# Mutations in a minibinder designed against KpsF

The target is arabinose 5-phosphate isomerase KpsF from Corallococcus.

Target sequence: MRISELMQRDVKTIDADECLRSAAERLDTASLGALPVTEHGRVVGLLTDSELFLCSTVHGHDPDVTTVREAMTAPLVTCPEDAPLEAGERLMEQHHLNRLVVVDADHHAVGLLRLDDVASESLTLLRPGEPLEDLSLYS

Starting binder sequence: MSYHDLQFRILKLVMKRFAGKGVSPEFEKELEKEFEKKVEEVAKKHPEDSKEYKEDLREAMKEMFKILIKYIKKNLKQ

Folding the sequences together gives this model.
């Protein structure tokens, strides 16, 4: 089974030079809860609610002048859409990720592979809430 | 979008990540009400969008986040 057969395709992106305020607005409409960050169409990072909270709320950076590039998670682990599903599972396990940006040959975002869609429920439960532990580190 | 609107939107995005995973719609509403109550208190002390106003809102957000994390950890252990 290939990653493209299970990946979520409704992925919205955001340019690295946009401000955090724009990112918050875009993220509110992103059904997948994540925005791959692009430079000239190529994926260079990821922005989620975690990056917004850390940069804007915890560190108090001005959302009107701070760029997505400054707040994004980078460098980003990605996976090709035509890769075997098992390769995506290994990457998520190795890097402790619950989702993985899927790219085409030109490194454009074409989807998002989520651990909940691939891994068994017991595997998800065996990784004690990475988002919970990540969020607790923000205080 | 005001600074208050931005922080409130971030709070909602954070809670949405956990919807159906131990965070009930009732808890979401109560946490939002608590945040808005604190915003009203901050607005009495400082002009909206002043430096002091923004600092106090960020502290209120951090408090809401601590409450959220404590709630999630309690419910996941059960």
């Amino acid at each position: 089974m290939r990653i493209s057969e299970l990946m979520q395709r409704d992925v919205k992106t955001i340019d690295a030079d946009e401000c955090l305020r724009s990112a918050a607005e875009r993220l509110d409409t992103a059904s997948l809860g994540a925005l791959p960050v692009t430079e000239h169409g190529r994926v260079v990072g990821l922005l989620t609610d975690s990056e917004l909270f850390l940069c804007s709320t915890v560190h108090g950076h001005d959302p009107d002048v701070t760029t997505v590039r400054e707040a994004m998670t980078a460098p980003l682990v990605t996976c090709p859409e035509d890769a075997p599903l098992e390769a995506g599972e290994r990457l998520m396990e190795q890097h402790h990720l619950n989702r993985l940006v899927v790219v085409d040959a030109d490194h454009h975002a074409v989807g998002l592979l989520r651990l909940d869609d691939v891994a068994s429920e017991s595997l998800t439960l065996l990784r004690p809430g990475e988002p919970l532990e990540d969020l607790s580190l923000y205080s | 979008m005001s600074y208050h609107d931005l922080q409130f939107r971030i709070l909602k995005l954070v809670m949405k990540r956990f919807a159906g995973k131990g965070v009930s719609p009732e808890f979401e509403k109560e946490l939002e009400k608590e945040f808005e109550k604190k915003v009203e208190e901050v607005a009495k002390k400082h002009p909206e969008d002043s430096k002091e106003y923004k600092e106090d809102l960020r502290e209120a957000m951090k408090e809401m986040f601590k409450i959220l994390i404590k709630y999630i950890k309690k419910n996941l252990k059960q």

All structures and binding effects described here are computed, and none has been measured.

## 1. F18R and V39A

The predicted consequence of F18R with V39A is stronger binding than the starting design. In binder helix 1, Phe18 has no stable contact with the target, whereas Arg18 forms a salt bridge with target Asp49. Binder Arg17, already paired with that aspartate, now also rests against it, while binder Lys21 loses its salt bridge to target Asp116. Position 39, in helix 2, makes no lasting contact before or after. The new charge pair is a plausible source of the gain, although neither mutation is tested alone. Both are carried forward, and this variant becomes the reference, the best design so far.

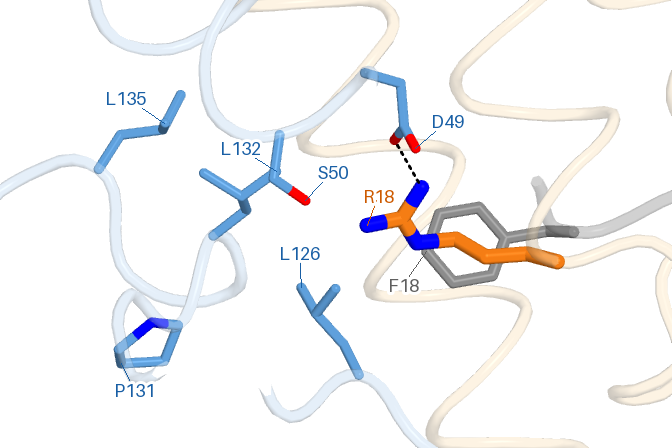
F18R near target Asp49 and Ser50, with the old side chain in gray, the new one in orange and target residues in blue. In every panel, a dashed line is a polar contact in that particular model; the text goes by what most predictions agree on, which may be fewer bonds.

## 2. R9P, R18K and F65L

For the variant with R9P, R18K and F65L, binding to the target probably deteriorates sharply. In the reference, binder Arg9 lies against target Ala24 and Asp28 and pairs with the latter's charge. Binder Arg18 pairs with target Asp49, and Phe65, in binder helix 3, meets target Phe53, Leu132 and Leu135. The variant cannot be placed reliably, so its contacts are unknown. Proline lacks the backbone NH that a helix needs and may distort helix 1, but the other mutations could also contribute. None is kept.

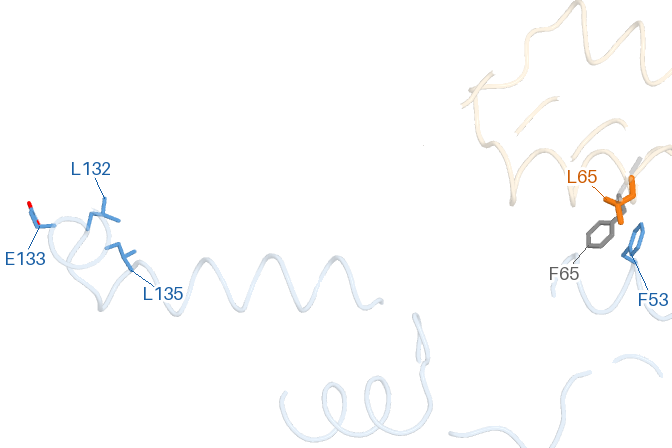
F65L beside target Phe53, Leu132, Glu133 and Leu135.

## 3. L13N

L13N pushes predicted binding steeply downward. Leu13, in binder helix 1, makes a hydrophobic contact with target Leu27. Asn13 gives this up for a hydrogen bond to target Asp28, and binder Arg17 loses its hydrogen bond to target Ser50. An amide is costly to remove from water, and the new bond apparently does not make up for the lost nonpolar contact. Leu13 stays.

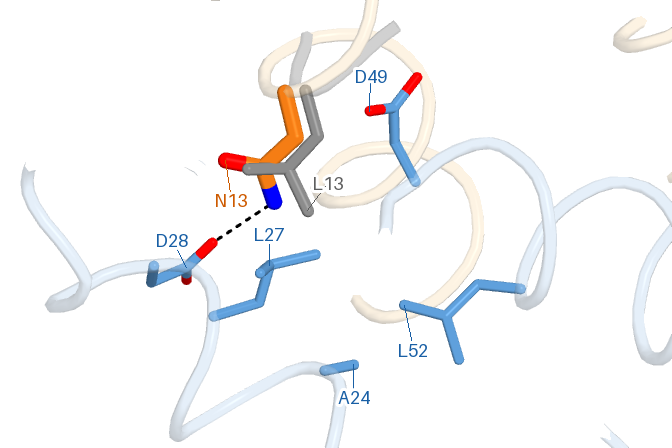
L13N among target Ala24, Leu27, Asp28, Asp49 and Leu52.

## 4. I10V

The I10V variant probably binds much less strongly than the reference. Ile10, in binder helix 1, touches both Leu52 and Phe53 on a target helix, but Val10 reaches only Phe53. The hydrogen bond from binder Gln7 to target Ser56 also disappears. Valine is just one carbon smaller, which suggests that this hydrophobic site needs a side chain long enough to reach Leu52. Ile10 is retained.

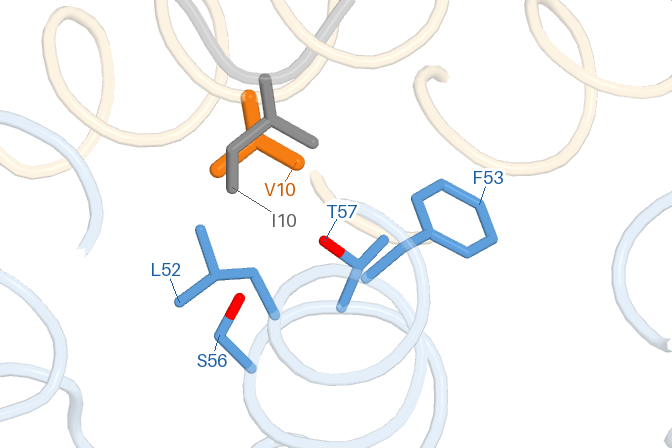
I10V next to target Leu52, Phe53, Ser56 and Thr57.

## 5. K21Q and K66I

In terms of predicted binding, K21Q with K66I leaves the binder on par with the reference. Binder Lys21 sits in a loop and Lys66 in helix 3. Neither engages the target persistently in the reference, and nor do their replacements, which is consistent with the lack of effect. The reference is unchanged.

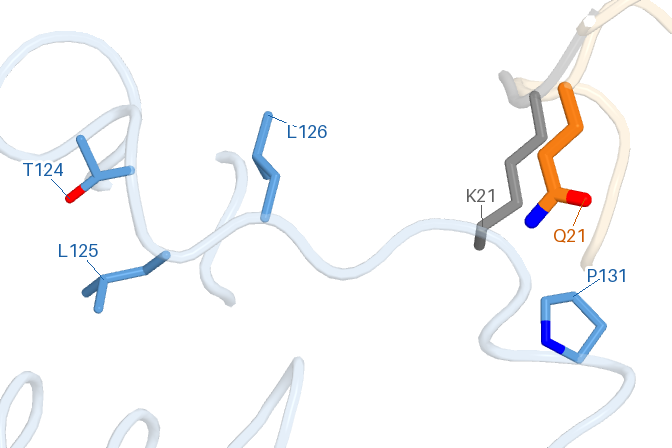
K21Q with target Thr124, Leu125, Leu126 and Pro131.

## 6. L13T

The computed binding outcome for L13T, relative to the reference, is a large loss. Binder Leu13 contacts target Leu27, but with Thr13 no dependable binding arrangement emerges. Threonine is shorter, polar and less favorable in a helix. Together with L13N, this suggests that position 13 needs a nonpolar side chain with the reach of leucine. The mutation is dropped.

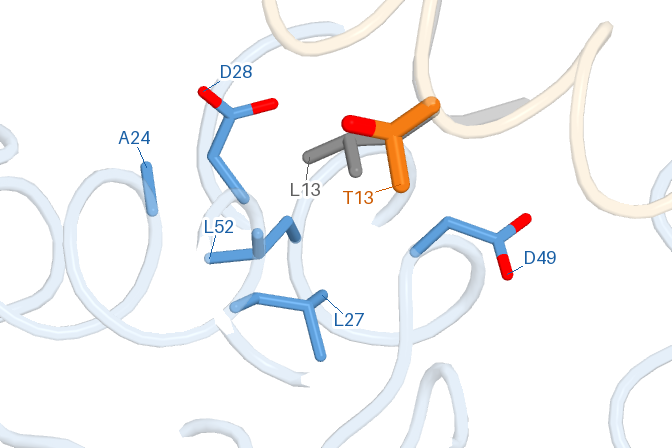
L13T, laid onto the earlier design's pose, with target Ala24, Leu27, Asp28, Asp49 and Leu52.

## 7. K62A

The predicted consequence of K62A is greatly weakened binding. Lys62, in binder helix 3, lies against target Thr57 and Val58. Ala62 holds neither contact, and the binder shifts on the target. Since the lysine makes no salt bridge here, its value probably lies in its long hydrocarbon stem, which can cover nonpolar surface while leaving the charged tip in water. Lys62 remains.

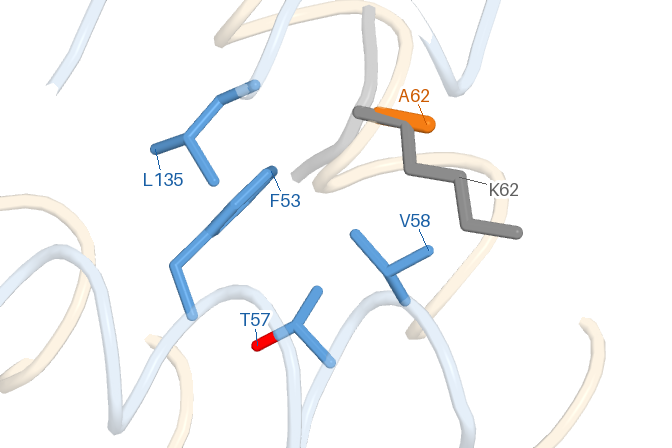
K62A near target Phe53, Thr57, Val58 and Leu135.

## 8. V14L, K54R and I69M

For the variant with V14L, K54R and I69M, binding to the target probably improves. In binder helix 1, Leu14 contacts target Asp49 and Phe53, as Val14 does. In helix 3, Arg54 grazes target Asp62 where Lys54 has no stable contact, and position 69 has no regular partner either way. These small differences do not clearly explain the gain. Leucine may fill the space more fully and suits a helix better than valine, but its share cannot be separated. All three mutations enter the new reference.

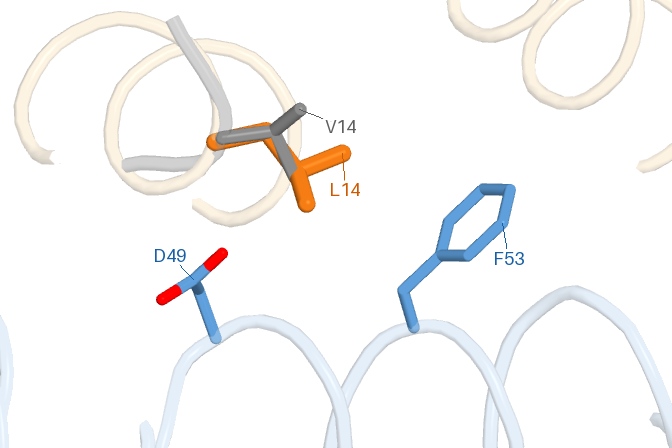
V14L beside target Asp49 and Phe53.

## 9. L14K

L14K moves predicted binding downward. Binder Lys14 keeps the contacts that Leu14 makes with target Asp49 and Phe53 and adds a salt bridge to Asp49. That aspartate already pairs with binder Arg17 and Arg18 in the reference, so a further positive charge may add little while crowding like charges together beside a hydrophobic ring. Leu14 is kept.

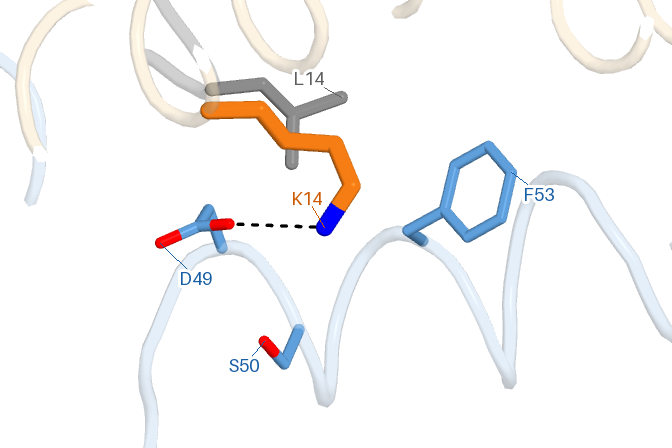
L14K with target Asp49, Ser50 and Phe53.

## 10. R9K and I10F

The variant with R9K and I10F probably binds about as strongly as the reference. Binder Lys9 preserves the contact with target Ala24 and the salt bridge to Asp28, though it no longer lies snugly against Asp28. Binder Phe10 keeps target Leu52 and trades Phe53 for Ala24 and Ser56. Elsewhere, binder Leu13 gains contact with target Asp28, while binder Met1 no longer rests on target Arg21 and binder Gln7 loses its hydrogen bond to target Ser56. Gains and losses may cancel. Unlike valine, phenylalanine still reaches Leu52, which could explain why it is tolerated in this pairing. Neither mutation is adopted.

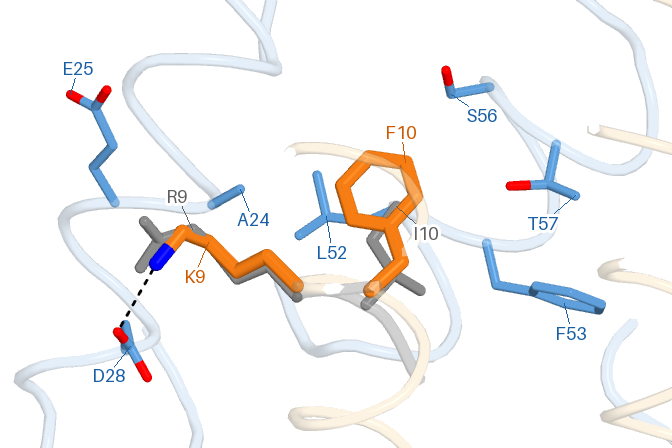
I10F and R9K with target Ala24, Glu25, Asp28, Leu52, Phe53, Ser56 and Thr57.

## 11. L6S, K62Y and L76V

In terms of binding the target, L6S, K62Y and L76V together presumably make the binder far inferior to the reference. Leu6, in binder helix 1, rests on Pro63 in a target loop, whereas Ser6 only brushes Pro63 and Arg21. Binder Tyr62 loses the lysine's contacts with target Thr57 and Val58. Position 76, in helix 3, has no stable contact in either form.

New contacts appear between binder Arg9 and target Glu25 and between binder Leu13 and target Ala24, and binder Arg54 forms a salt bridge with target Asp62. These evidently do not compensate. The loss at position 62 echoes K62A, though Ser6 may share responsibility. The reference stands.

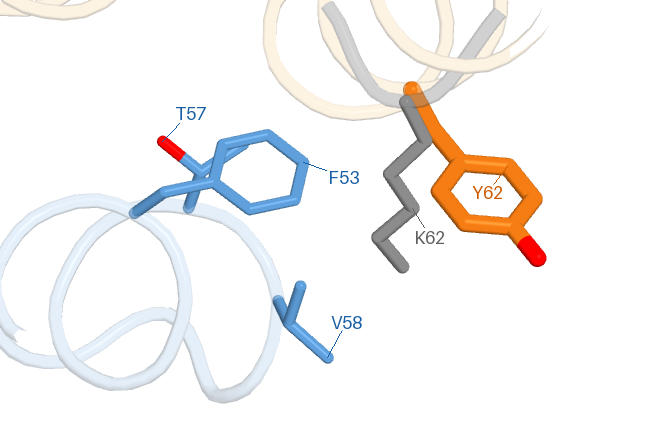
K62Y near target Phe53, Thr57 and Val58.

## 12. R9V and R54Y

The predicted binding outcome for R9V with R54Y is essentially no change from the reference. Binder Val9 still touches target Asp28 but loses both the salt bridge and the contact with Ala24. Binder Tyr54 gives up the marginal contact of Arg54 with target Asp62. The result suggests that neither arginine is essential. The mutations are not carried forward.

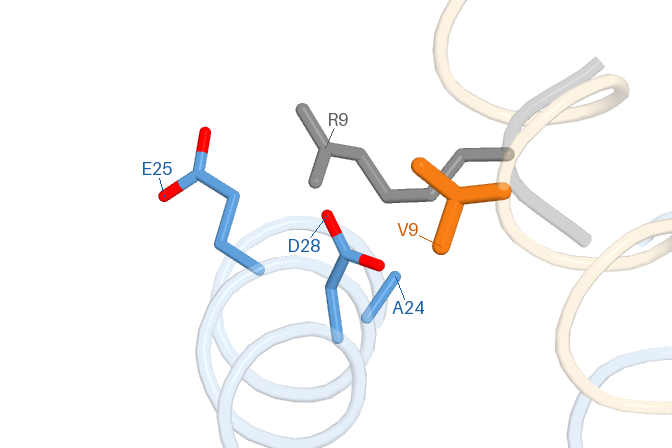
R9V beside target Ala24, Glu25 and Asp28.

## 13. R9L

The predicted consequence of R9L is strengthened binding. Binder Leu9 lies against target Ala24 and Asp28, as Arg9 does, but without the salt bridge, and neighboring binder Leu13 gains contact with Asp28. A salt bridge exposed to water often contributes little, and leucine may cover this part of the target helix better. That reading fits the earlier variants, in which valine fails to reach Ala24 and lysine reaches it but remains charged. This variant becomes the reference.

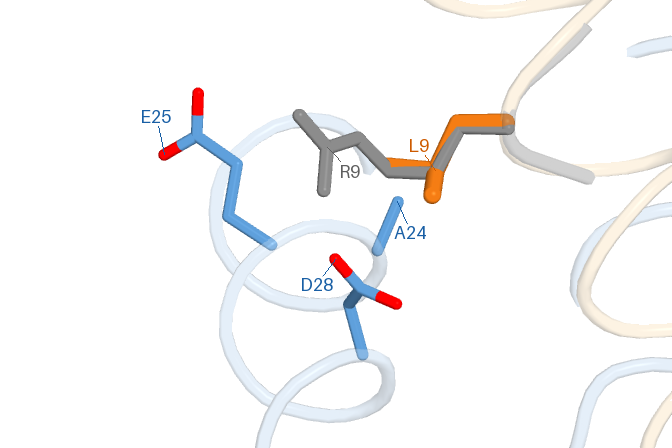
R9L beside target Ala24, Glu25 and Asp28.

## 14. L13M, K16I and R58K

For the variant with L13M, K16I and R58K, binding probably deteriorates markedly. Binder Met13 retains target Leu27 and Asp28 and adds Ala24. In the same helix, Ile16 loses the faint contacts of Lys16 with target Asp28 and Ala30. In binder helix 3, Lys58 only skims target Thr57 and Gly60, against which Arg58 sits closely. The looser fit at position 58 or the greater flexibility of methionine could be responsible, but the mutations are not tested separately. All are discarded.

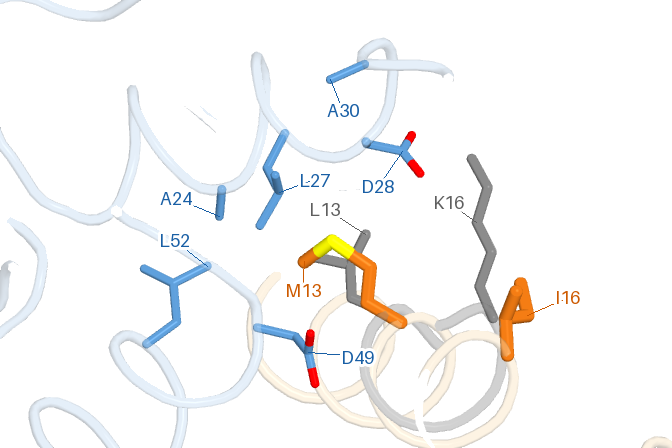
L13M and K16I with target Ala24, Leu27, Asp28, Ala30, Asp49 and Leu52.

## 15. H4W, K16R and H46Y

Together, H4W, K16R and H46Y move predicted binding in neither direction. Where binder Lys16 makes only glancing contact, Arg16 forms a salt bridge with target Asp28 and a hydrogen bond to its backbone. Binder positions 4, in helix 1, and 46, in a loop, have no persistent contacts before or after. Binder Phe65 and Met69 pick up target Leu135 and Glu133, respectively, while binder Leu13 loses target Asp28. Once more, a polar bond to Asp28 comes with no net benefit. The reference is retained.

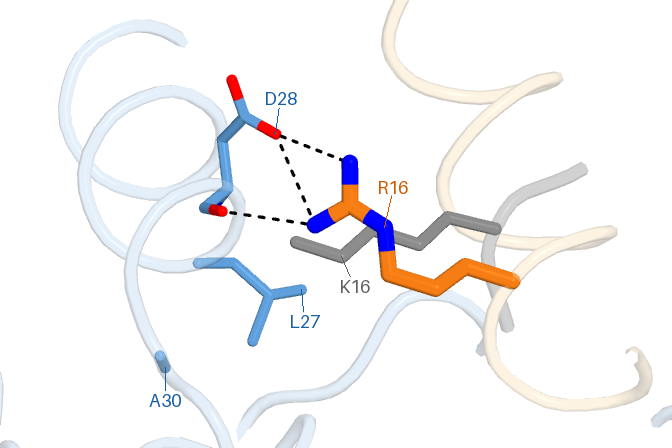
K16R near target Leu27, Asp28 and Ala30.

## 16. M61L and F65Y

The variant with M61L and F65Y probably binds about as well as the reference. In binder helix 3, Leu61 takes over the contacts of Met61 with target Phe53 and Thr57. Binder Tyr65 stays on target Phe53 and adds Leu137, and binder Lys62 also reaches Phe53. These conservative mutations keep the ring of Phe53 covered, which may be why little changes. Neither is carried forward.

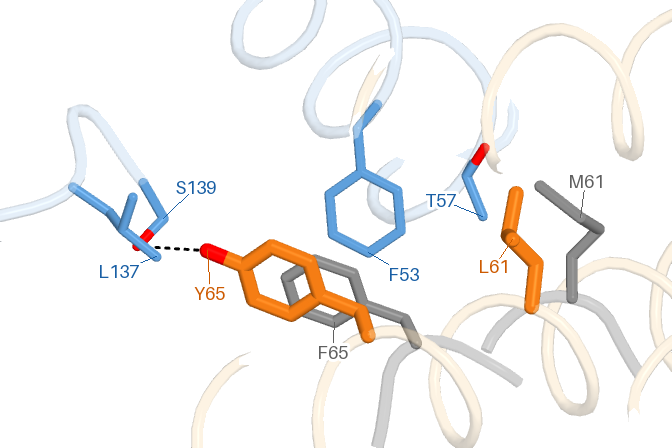
F65Y and M61L with target Phe53, Thr57, Leu137 and Ser139.

## 17. Y3K, L6M and L14A

In terms of predicted binding, Y3K, L6M and L14A leave the binder level with the reference. In binder helix 1, Lys3 loses the contact of Tyr3 with target Pro63, while Met6 keeps Pro63 and extends to target Leu20, Arg21 and Ala24. Binder Ala14 retains target Asp49 but not Phe53.

Elsewhere, binder Gln7 and Leu9 settle against target Thr57 and Glu25, respectively, and binder Lys12 pairs with target Asp28. Binder Met1 loses its backbone hydrogen bond to target Arg21 and its contact with Glu25, and binder Arg17 no longer lies closely against target Asp49. The wider reach of Met6 may offset these losses. The reference is unchanged.

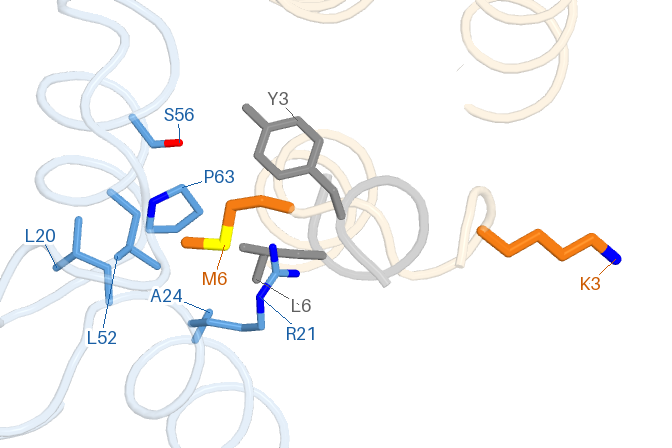
L6M and Y3K with target Leu20, Arg21, Ala24, Leu52, Ser56 and Pro63.

## The final design

The best design overall is variant 13, which carries R9L, V14L, F18R, V39A, K54R and I69M. It is predicted to bind far better than the starting design, and its interface is modelled with confidence.

Final binder sequence: MSYHDLQFLILKLLMKRRAGKGVSPEFEKELEKEFEKKAEEVAKKHPEDSKEYREDLREAMKEMFKILMKYIKKNLKQ

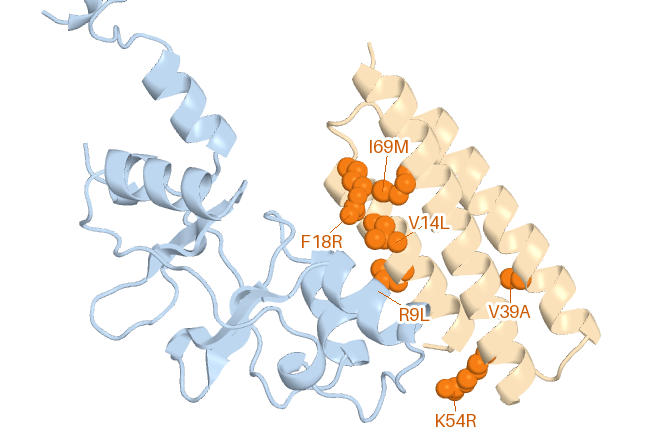
The final complex, with the target in pale blue, the binder in pale orange and side chains that differ from the start as orange spheres.

## What the predictions favor

The predictions favor a largely nonpolar face on binder helix 1, with leucine at position 9 over target Ala24 and Asp28, leucine at 13 against target Leu27, and a large hydrophobic residue at 10 that reaches target Leu52. Leucine suits position 14 beside target Phe53, although alanine is tolerated in one combination. At the edges, binder Arg17 and Arg18 pair with target Asp49, and leucine or methionine at binder position 6 covers target Pro63.

On binder helix 3, methionine or leucine at 61 and an aromatic ring at 65 cover target Phe53. The long side chain of binder Lys62 is favored against target Thr57 and Val58. Binder Arg58, on target Thr57 and Gly60, appears worth keeping, though it is never changed alone.

The changes to avoid are short polar residues at binder position 13, shortening at 10 or 62, lysine at 14 and, probably, proline within helix 1. Added polar bonds to target Asp28 bring no predicted gain in these variants, and none appears to substitute for a close hydrophobic fit.